# Substitutions in a nanobody against a YwqK family antitoxin

The target is a YwqK family antitoxin from Nocardiopsaceae, possibly a single domain of it: MKRVRDDEVDGDEFGTLLYEGEPFTGEVVEAAPSGQIISLMTYKDGYEDGPWLEWYPDGSPRIEGQNVFGKGAVGRWREWYSNGQLAKDQEFDERGNEISRRQWDEDGNLVEDVMYRK

The starting nanobody is: QVQLQESGGGLVQAGDSLRLSCAASGRTSDIAYMGWFRQAPGKEREFVAASASTTRYADSVKGRFTISRNNAKNTVYLQMNSLKPEDTAVYYCVAVVFRGPRRRHIYMSIYYWGQGTQVTVSS

In silico complex, binder last:
């Protein structure tokens, strides 16, 4: 799978990702000045497809999820605050529709808990 | 939190025209663009058309299909002219919301899908 840096790609107003003017297939990575990889975003034909991973500069997770071409987010998506507290926990069905969401504040207090479908 | 209501599908003959509609409700102010995808039997879902400040079309429909939008009604339309048997598919409306600007040019897209409307073009 081809891997390129985030500064080698552009997105258009429809969110289509381009590399050298063409819809991109592969991984887009960003590194902090330290060299620590802080994002890995996977695309097919310019659209999100595969793992979507982000980290804080210290290497702790920030976002973990996945997309499927033509559907968007699927399965479980999680986000954390930099202090390690889980911030958001979402579930998407296999068609790309969000079916549940939980959110917490930085102290770990639940601030949203929603079920959209059974 | 965006719900989509599609209409206008049906059975037509090659050369005919058909117009699809899709109305959005819910958190419509967050919608970055609306568009259409389609999925033929045994194939992957493929892009057809999208409308934002500009319009975009798949090469296979360019010159035959026209997307338009009524912003007051949060509704997009797909005018499909010169239909071919190859256009036979379930057509899905999509509304896309961008999760805030991650970077200047890279957004994460959140997709809201309609249930789909069948278009069948007989030869």
């Amino acid at each position: 799978m081809k891997r390129v840096r985030d500064d080698e790609v552009d997105g258009d107003e429809f969110g289509t990702l381009l590399y050298e003017g063409e819809p991109f297939t592969g991984e887009v990575v960003e590194a902090a000045p330290s060299g620590q990889i802080i994002s890995l975003m996977t695309y097919k034909d310019g659209y999100e497809d595969g793992p979507w991973l982000e980290w804080y500069p210290d290497g702790s997770p920030r976002i973990e999820g996945q997309n499927v071409f033509g559907k968007g987010a699927v399965g479980r998506w999680r986000e954390w605050y930099s202090n390690g507290q889980l911030a958001k926990d979402q579930e998407f069905d296999e068609r790309g529709n969000e079916i549940s969401r939980r959110q917490w504040d930085e102290d770990g207090n639940l601030v949203e808990d929603v079920m959209y479908r059974k | 939190q965006v719900q989509l209501q599609e209409s206008g599908g049906g059975l037509v003959q090659a050369g005919d025209s058909l117009r699809l509609s899709c109305a959005a409700s819910g958190r419509t102010s967050d919608i970055a663009y609306m568009g259409w995808f389609r999925q033929a039997p045994g194939k992957e879902r493929e892009f057809v058309a999208a409308s934002a400040s500009t319009t975009r079309y798949a090469d296979s429909v360019k010159g035959r299909f026209t997307i338009s939008r009524n912003n007051a009604k949060n509704t997009v339309y797909l005018q499909m002219n010169s239909l071919k048997p190859e256009d036979t598919a379930v057509y899905y409306c999509v509304a896309v919301v961008f999760r805030g600007p991650r970077r200047r040019h890279i957004y994460m897209s959140i997709y809201y899908w309609g249930q789909g409307t069948q278009v069948t073009v007989s030869s």

Numbering runs sequentially along each chain, without an antibody scheme. All structures and binding effects here, however plausible, are computed rather than measured.

The site is an acidic surface of strands and loops with exposed aromatic side chains. The nanobody's CDR1 and CDR2 gather around the target loop carrying Glu13 and Phe14. CDR3 reaches across to target Glu48, Trp52 and Trp77, while the framework meets target Gly70 and Lys71.

## p.Ser53Thr + p.Pro101Thr + p.Met108Leu

In the starting binder, Ser53 of CDR2 hydrogen-bonds to target Glu13. In CDR3, Pro101 has no stable partner and Met108 rests on target Trp52 and Trp77. Against the starting design, the predicted advantage goes to the candidate, which becomes the best design so far.

Thr53 keeps the hydrogen bonds, Thr101 remains free, and Leu108 adds target Glu48 to its tryptophan contacts. Binder Ile106 also reaches target Leu17. Leucine may fill its site better, but no substitution can be credited individually.

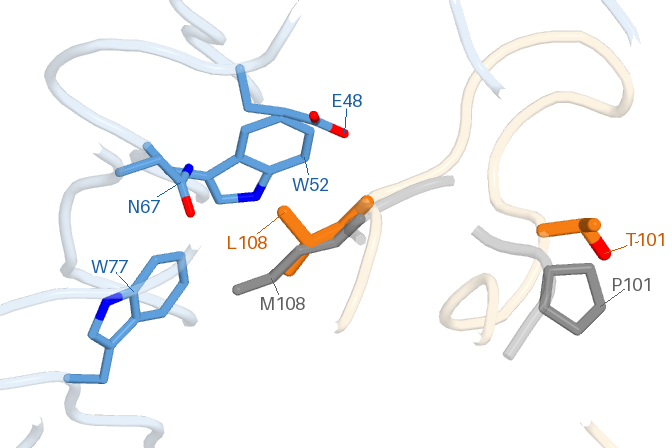
The p.Met108Leu and p.Pro101Thr substitutions, with old side chains gray, new ones orange, and target Glu48, Trp52, Asn67 and Trp77 blue. Dashes in these pictures mark polar contacts in a single prediction; some don't hold up in repeat predictions, and the text doesn't count them.

## p.Ala50Pro

Binder Ala50, in CDR2, lies against target Phe14. The predicted consequence of p.Ala50Pro is greatly weakened binding.

The candidate cannot be placed reliably on the target. Proline lacks an amide hydrogen and restricts the backbone, so it may distort the surface that receives Phe14.

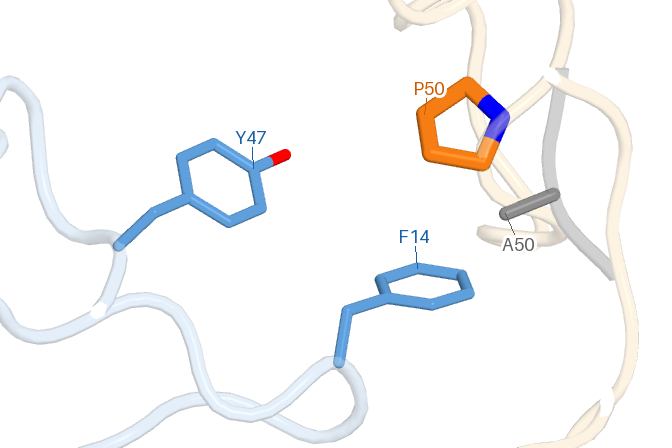
The p.Ala50Pro variant laid onto the earlier design's pose, with target Phe14 and Tyr47.

## p.Ser51Asn + p.Arg102Lys + p.Leu108Asn

Binder Ser51 grazes target Phe14, Arg102 sits near the like charge of target Arg62, and Leu108 contacts target Glu48, Trp52 and Trp77. Together, these substitutions are predicted to weaken the interaction severely.

Asn51 stays peripheral, Lys102 forms salt bridges with target Glu30 and Glu54, and Asn108 loses the Glu48 contact. Placing a polar amide against tryptophans is a plausible cost, though untested alone. The new salt bridges do not rescue the combination.

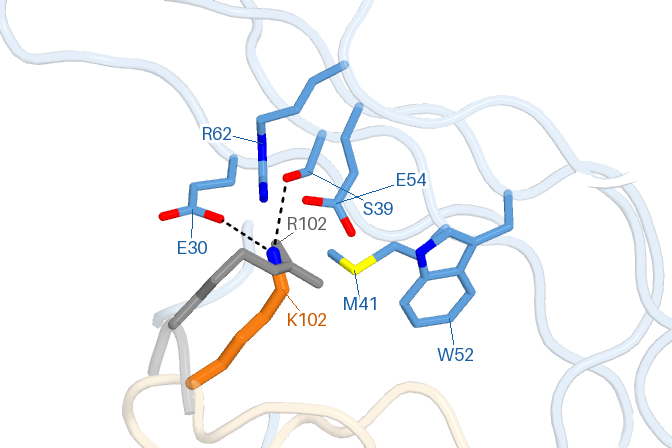
The p.Arg102Lys substitution, with target Glu30, Ser39, Met41, Trp52, Glu54 and Arg62.

## p.Tyr33Phe + p.Thr53Leu + p.Tyr111Ile

Binder Tyr33, in CDR1, packs against target Phe14 and hydrogen-bonds to its backbone. Thr53 bonds to target Glu13, and Tyr111 of CDR3 covers target Gly72. In predicted binding, this candidate is far inferior to the best design so far.

Each substitution removes a hydroxyl. Phe33 and Leu53 lose their side-chain hydrogen bonds, while Ile111 still touches Gly72. The lost bonds or the missing ring at 111 could be responsible.

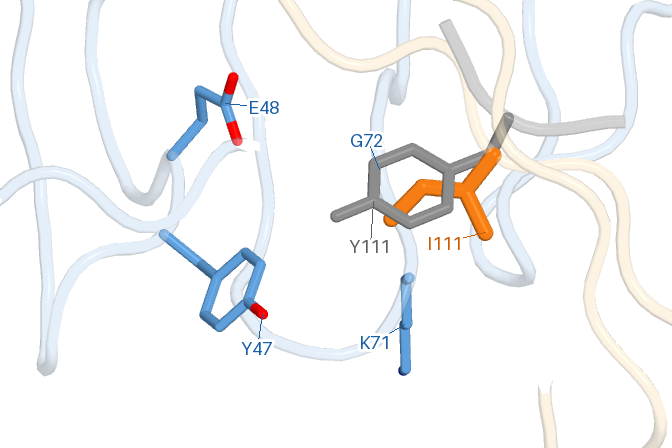
The p.Tyr111Ile substitution, with target Tyr47, Glu48, Lys71 and Gly72.

## p.Arg102Gly

Binder Arg102 lies close to target Arg62. With glycine in its place, modelled binding is about the same, and the substitution is not kept.

Gly102 has no lasting contact, and binder Arg99 switches its salt bridge from target Glu79 to Glu54. The arginine at 102 apparently contributes little overall.

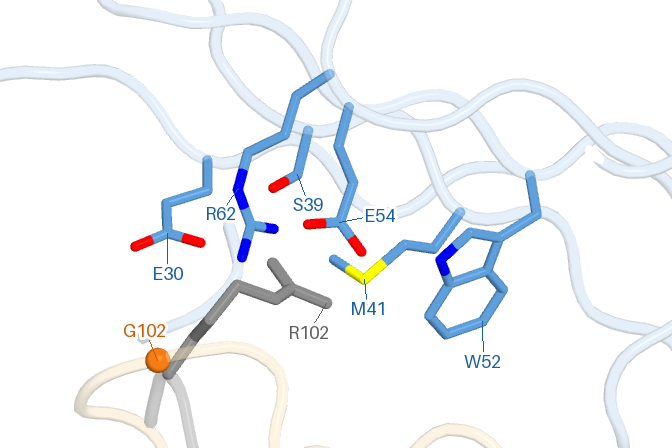
The p.Arg102Gly substitution, with target Glu30, Ser39, Met41, Trp52, Glu54 and Arg62.

## p.Tyr107Glu

Binder Tyr107, in CDR3, only brushes target Tyr43, Glu48 and Trp52. Between p.Tyr107Glu and the best design so far, the prediction is a tie, so tyrosine stays.

Glu107 is equally marginal, which probably explains why an acid is tolerated near this acidic surface. A backbone hydrogen bond between binder His105 and target Gly11 disappears without evident cost.

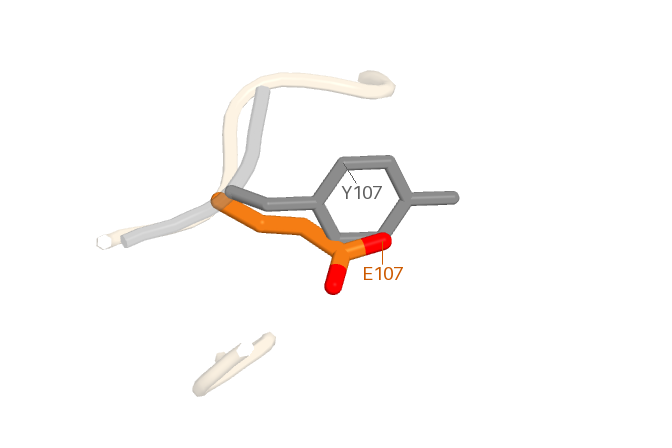
The p.Tyr107Glu substitution, with no target residue close enough to draw.

## p.His105Tyr

Binder His105, in CDR3, leans on target Asp10 and shares that backbone bond with Gly11. The expected consequence of p.His105Tyr is preserved binding, and the substitution is not adopted.

Tyr105 hardly reaches Gly11, and the salt bridges from binder Arg99 to target Glu79 and binder Arg103 to target Glu30 lapse. These contacts seem dispensable.

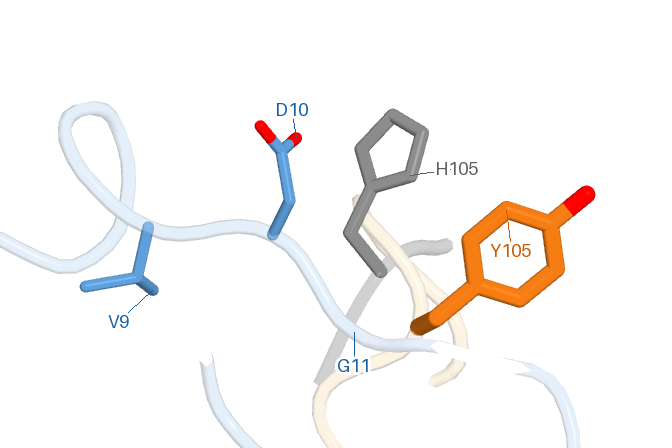
The p.His105Tyr substitution, with target Val9, Asp10 and Gly11.

## p.Arg56Tyr + p.Arg99His + p.Arg102Leu

Binder Arg56, in CDR2, pairs with target Asp12, lies against Phe14 and hydrogen-bonds to Thr16. Binder Arg99 contacts target Ile63 and Glu79, while Arg102 neighbors target Arg62. Replacing these arginines is predicted to weaken the interaction drastically.

No dependable pose emerges. Removing so much positive charge probably suits an acidic site poorly. Since Arg102 could be spared earlier, suspicion falls more on the other substitutions, although leucine may behave differently from glycine.

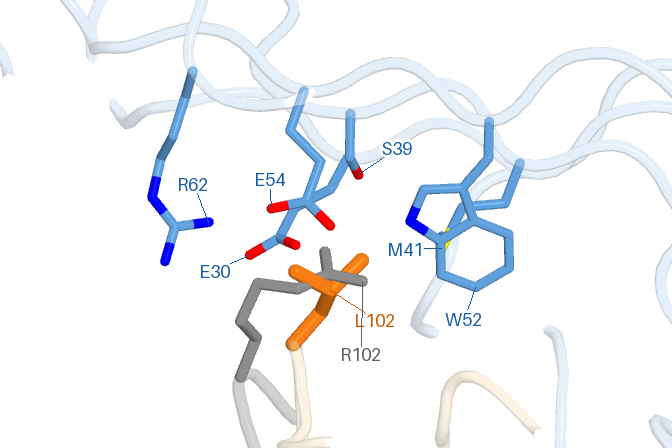
The p.Arg102Leu substitution, with target Glu30, Ser39, Met41, Trp52, Glu54 and Arg62.

## p.Ser109His

Binder Ser109, in CDR3, hydrogen-bonds to target Glu48 through both backbone and side chain. By prediction, p.Ser109His makes the binder superior, and the candidate becomes the best design so far.

His109 keeps those bonds, adds a bond to the backbone of target Phe14, and packs against target Gly15, Tyr47 and Glu48. The imidazole appears to bridge the Phe14 and Glu48 loops, filling space that serine leaves empty.

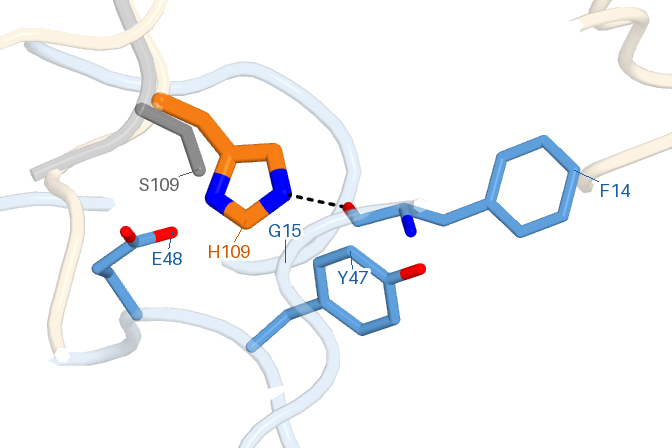
The p.Ser109His substitution, with target Phe14, Gly15, Tyr47 and Glu48.

## p.His109Asn

Binder His109 now spans target Phe14, Gly15, Tyr47 and Glu48. With p.His109Asn in place, predicted binding is weaker, so histidine stays.

Asn109 still bonds to Glu48 and finds the backbone of Gly15, but loses the Phe14 bond and the packing against Gly15 and Tyr47. As with serine, hydrogen bonding alone seems unable to match a ring that also fills the gap.

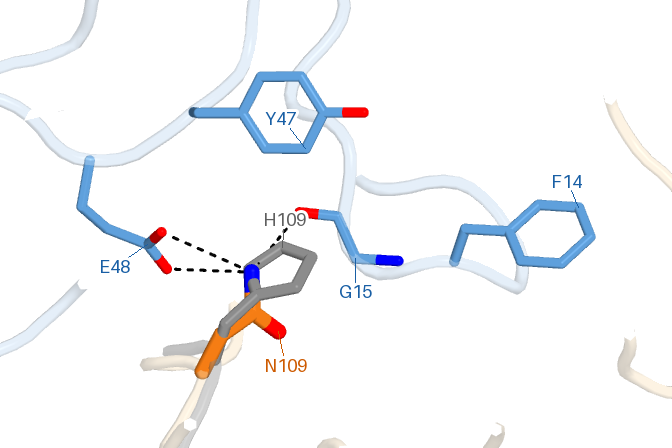
The p.His109Asn substitution, with target Phe14, Gly15, Tyr47 and Glu48.

## p.Leu108Ile

Binder Leu108 nestles against target Glu48, Trp52 and Trp77. Comparing p.Leu108Ile with the best design so far, the modelled advantage lies with leucine.

Ile108 retains only Trp52. Because the residues are isomers, shape is the likely cause: branching nearer the backbone appears to leave isoleucine short of the other partners.

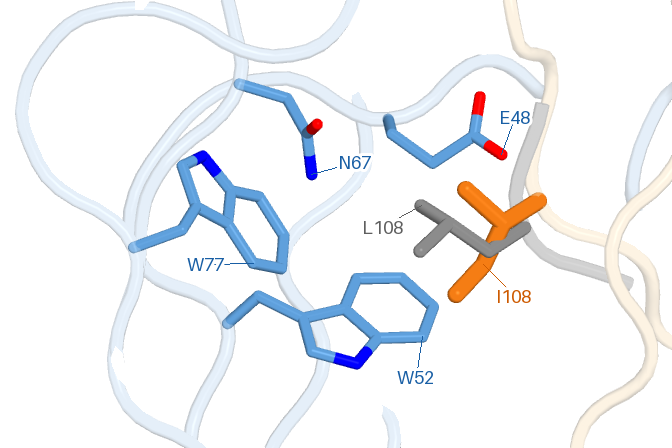
The p.Leu108Ile substitution, with target Glu48, Trp52, Asn67 and Trp77.

## p.Arg56Glu

Binder Arg56 engages target Asp12, Phe14 and Thr16. The computed consequence of reversing its charge is weakened binding, and arginine is retained.

Glu56 still touches Phe14 but forfeits the salt bridge and hydrogen bond, and binder Ala52 loses contact with target Glu13. A carboxylate near Asp12 probably replaces attraction with repulsion.

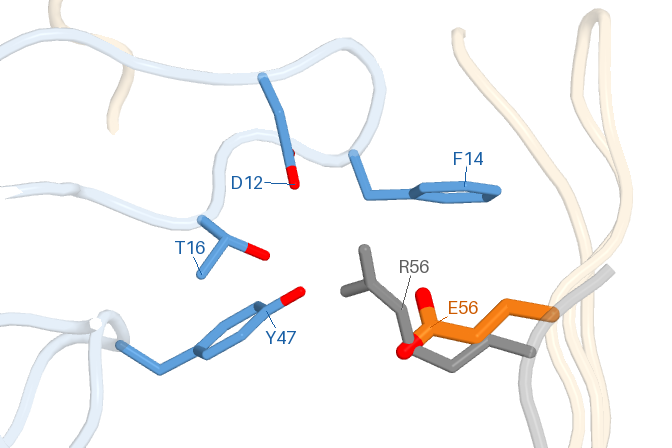
The p.Arg56Glu substitution, with target Asp12, Phe14, Thr16 and Tyr47.

## p.Tyr111Phe

Binder Tyr111 rests on target Lys71 and Gly72. Removing its hydroxyl is predicted to weaken the interaction, so tyrosine remains.

Phe111 keeps both partners and adds target Tyr47, so the contacts do not explain the loss. The hydroxyl bonds to target Glu48 in some other models, including the starting one, and may matter for that reason.

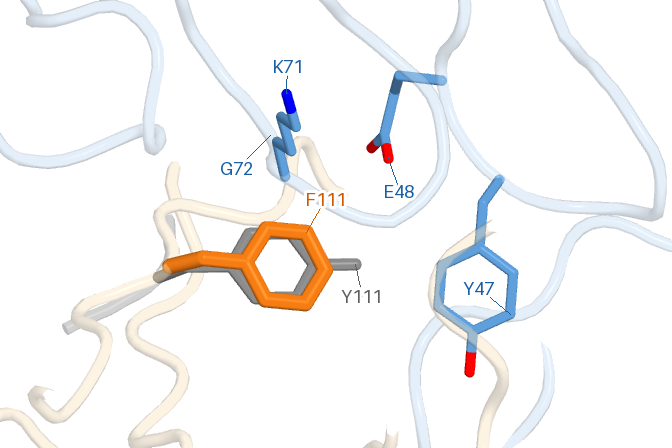
The p.Tyr111Phe substitution, with target Tyr47, Glu48, Lys71 and Gly72.

## p.Arg102Gly in the His109 background

In this background, binder Arg102 lies against target Glu30 and Ile38. In predicted binding, p.Arg102Gly puts the candidate on par with the best design so far, which stands.

Glycine gives up those contacts while binder Arg103 regains its salt bridge to Glu30. Neighboring arginines may be able to cover for each other here.

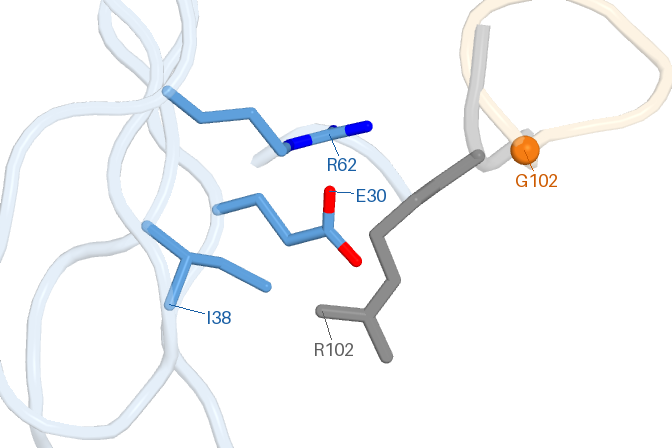
The p.Arg102Gly substitution, with target Glu30, Ile38 and Arg62.

## p.Ala50Pro + p.Ala52Pro + p.Leu108Phe

Binder Ala50 and Ala52 both touch target Phe14, with Ala52 also meeting Glu13. Leu108 sits against target Glu48, Trp52 and Trp77. With these substitutions, expected binding is much weaker than for the best design so far.

Neither proline packs against Phe14, although Pro52 makes a backbone bond to target Thr16. Binder Thr53 and Thr54 lose their hydrogen bonds to Glu13, and Phe108 keeps only the tryptophans. Distortion of CDR2 seems likely, given the earlier result for p.Ala50Pro alone, so phenylalanine cannot be judged separately.

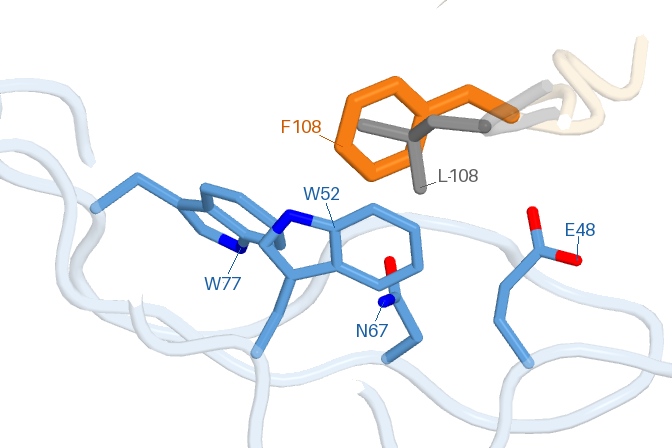
The p.Leu108Phe substitution, with target Glu48, Trp52, Asn67 and Trp77.

## p.Tyr107Val

Binder Tyr107 skims target Tyr43 and Glu48. Against the best design so far, p.Tyr107Val has the predicted advantage and is kept.

Val107 makes only glancing contacts. Elsewhere, binder Arg56 gains a hydrogen bond to target Tyr47, while binder Tyr33 loses its bond to target Phe14. The contacts offer no clear explanation, though valine might favor a useful CDR3 conformation.

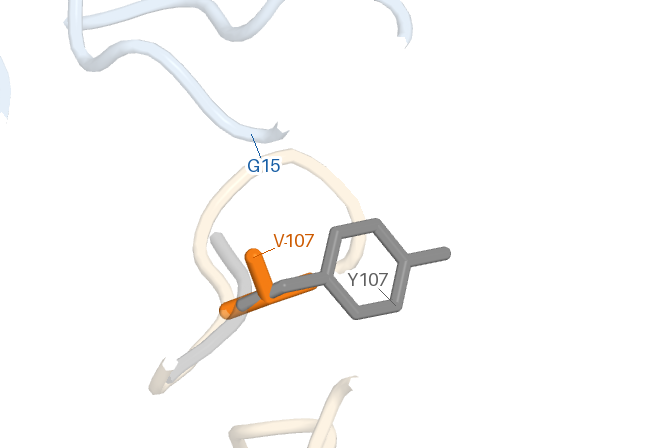
The p.Tyr107Val substitution, with target Gly15.

## The resulting design

The best design overall carries p.Ser53Thr + p.Pro101Thr + p.Tyr107Val + p.Met108Leu + p.Ser109His. It has a confidently modelled interface and is predicted to bind far better than the starting nanobody.

Its sequence is: QVQLQESGGGLVQAGDSLRLSCAASGRTSDIAYMGWFRQAPGKEREFVAASATTTRYADSVKGRFTISRNNAKNTVYLQMNSLKPEDTAVYYCVAVVFRGTRRRHIVLHIYYWGQGTQVTVSS

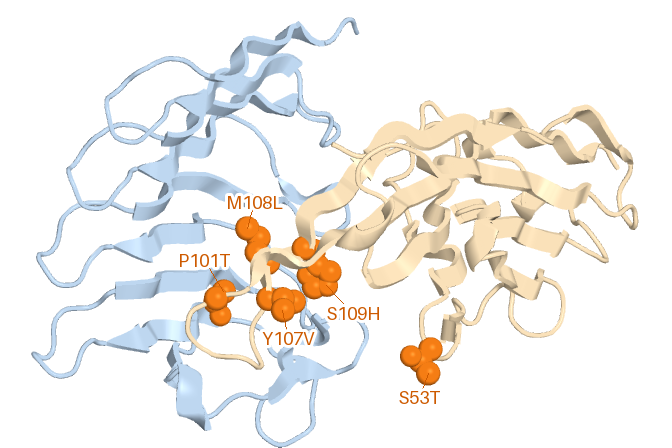
The whole final complex, with the target pale blue, the binder pale orange, and side chains that differ from the start as orange spheres.

## What this target wants

Around target Glu13 and Phe14, the predictions favor an undisturbed CDR2. That means small residues at binder positions 50 and 52, hydrogen bonds to Glu13 from 53 and 54, and arginine at 56 to pair with target Asp12.

In CDR3, they favor leucine at 108 against target Trp52 and Trp77, histidine at 109 bridging the Phe14 and Glu48 loops, and tyrosine at 111 over target Gly72. Valine is preferred at 107 for unclear reasons, while 102 and 105 tolerate the single substitutions tried.

The predictions argue against proline at 50, an acid at 56, isoleucine at 108, asparagine at 109, phenylalanine at 111, and removing several arginines at once. Extra salt bridges from CDR3 do not reliably improve predicted binding, and close fit at 108 and 109 appears to matter more.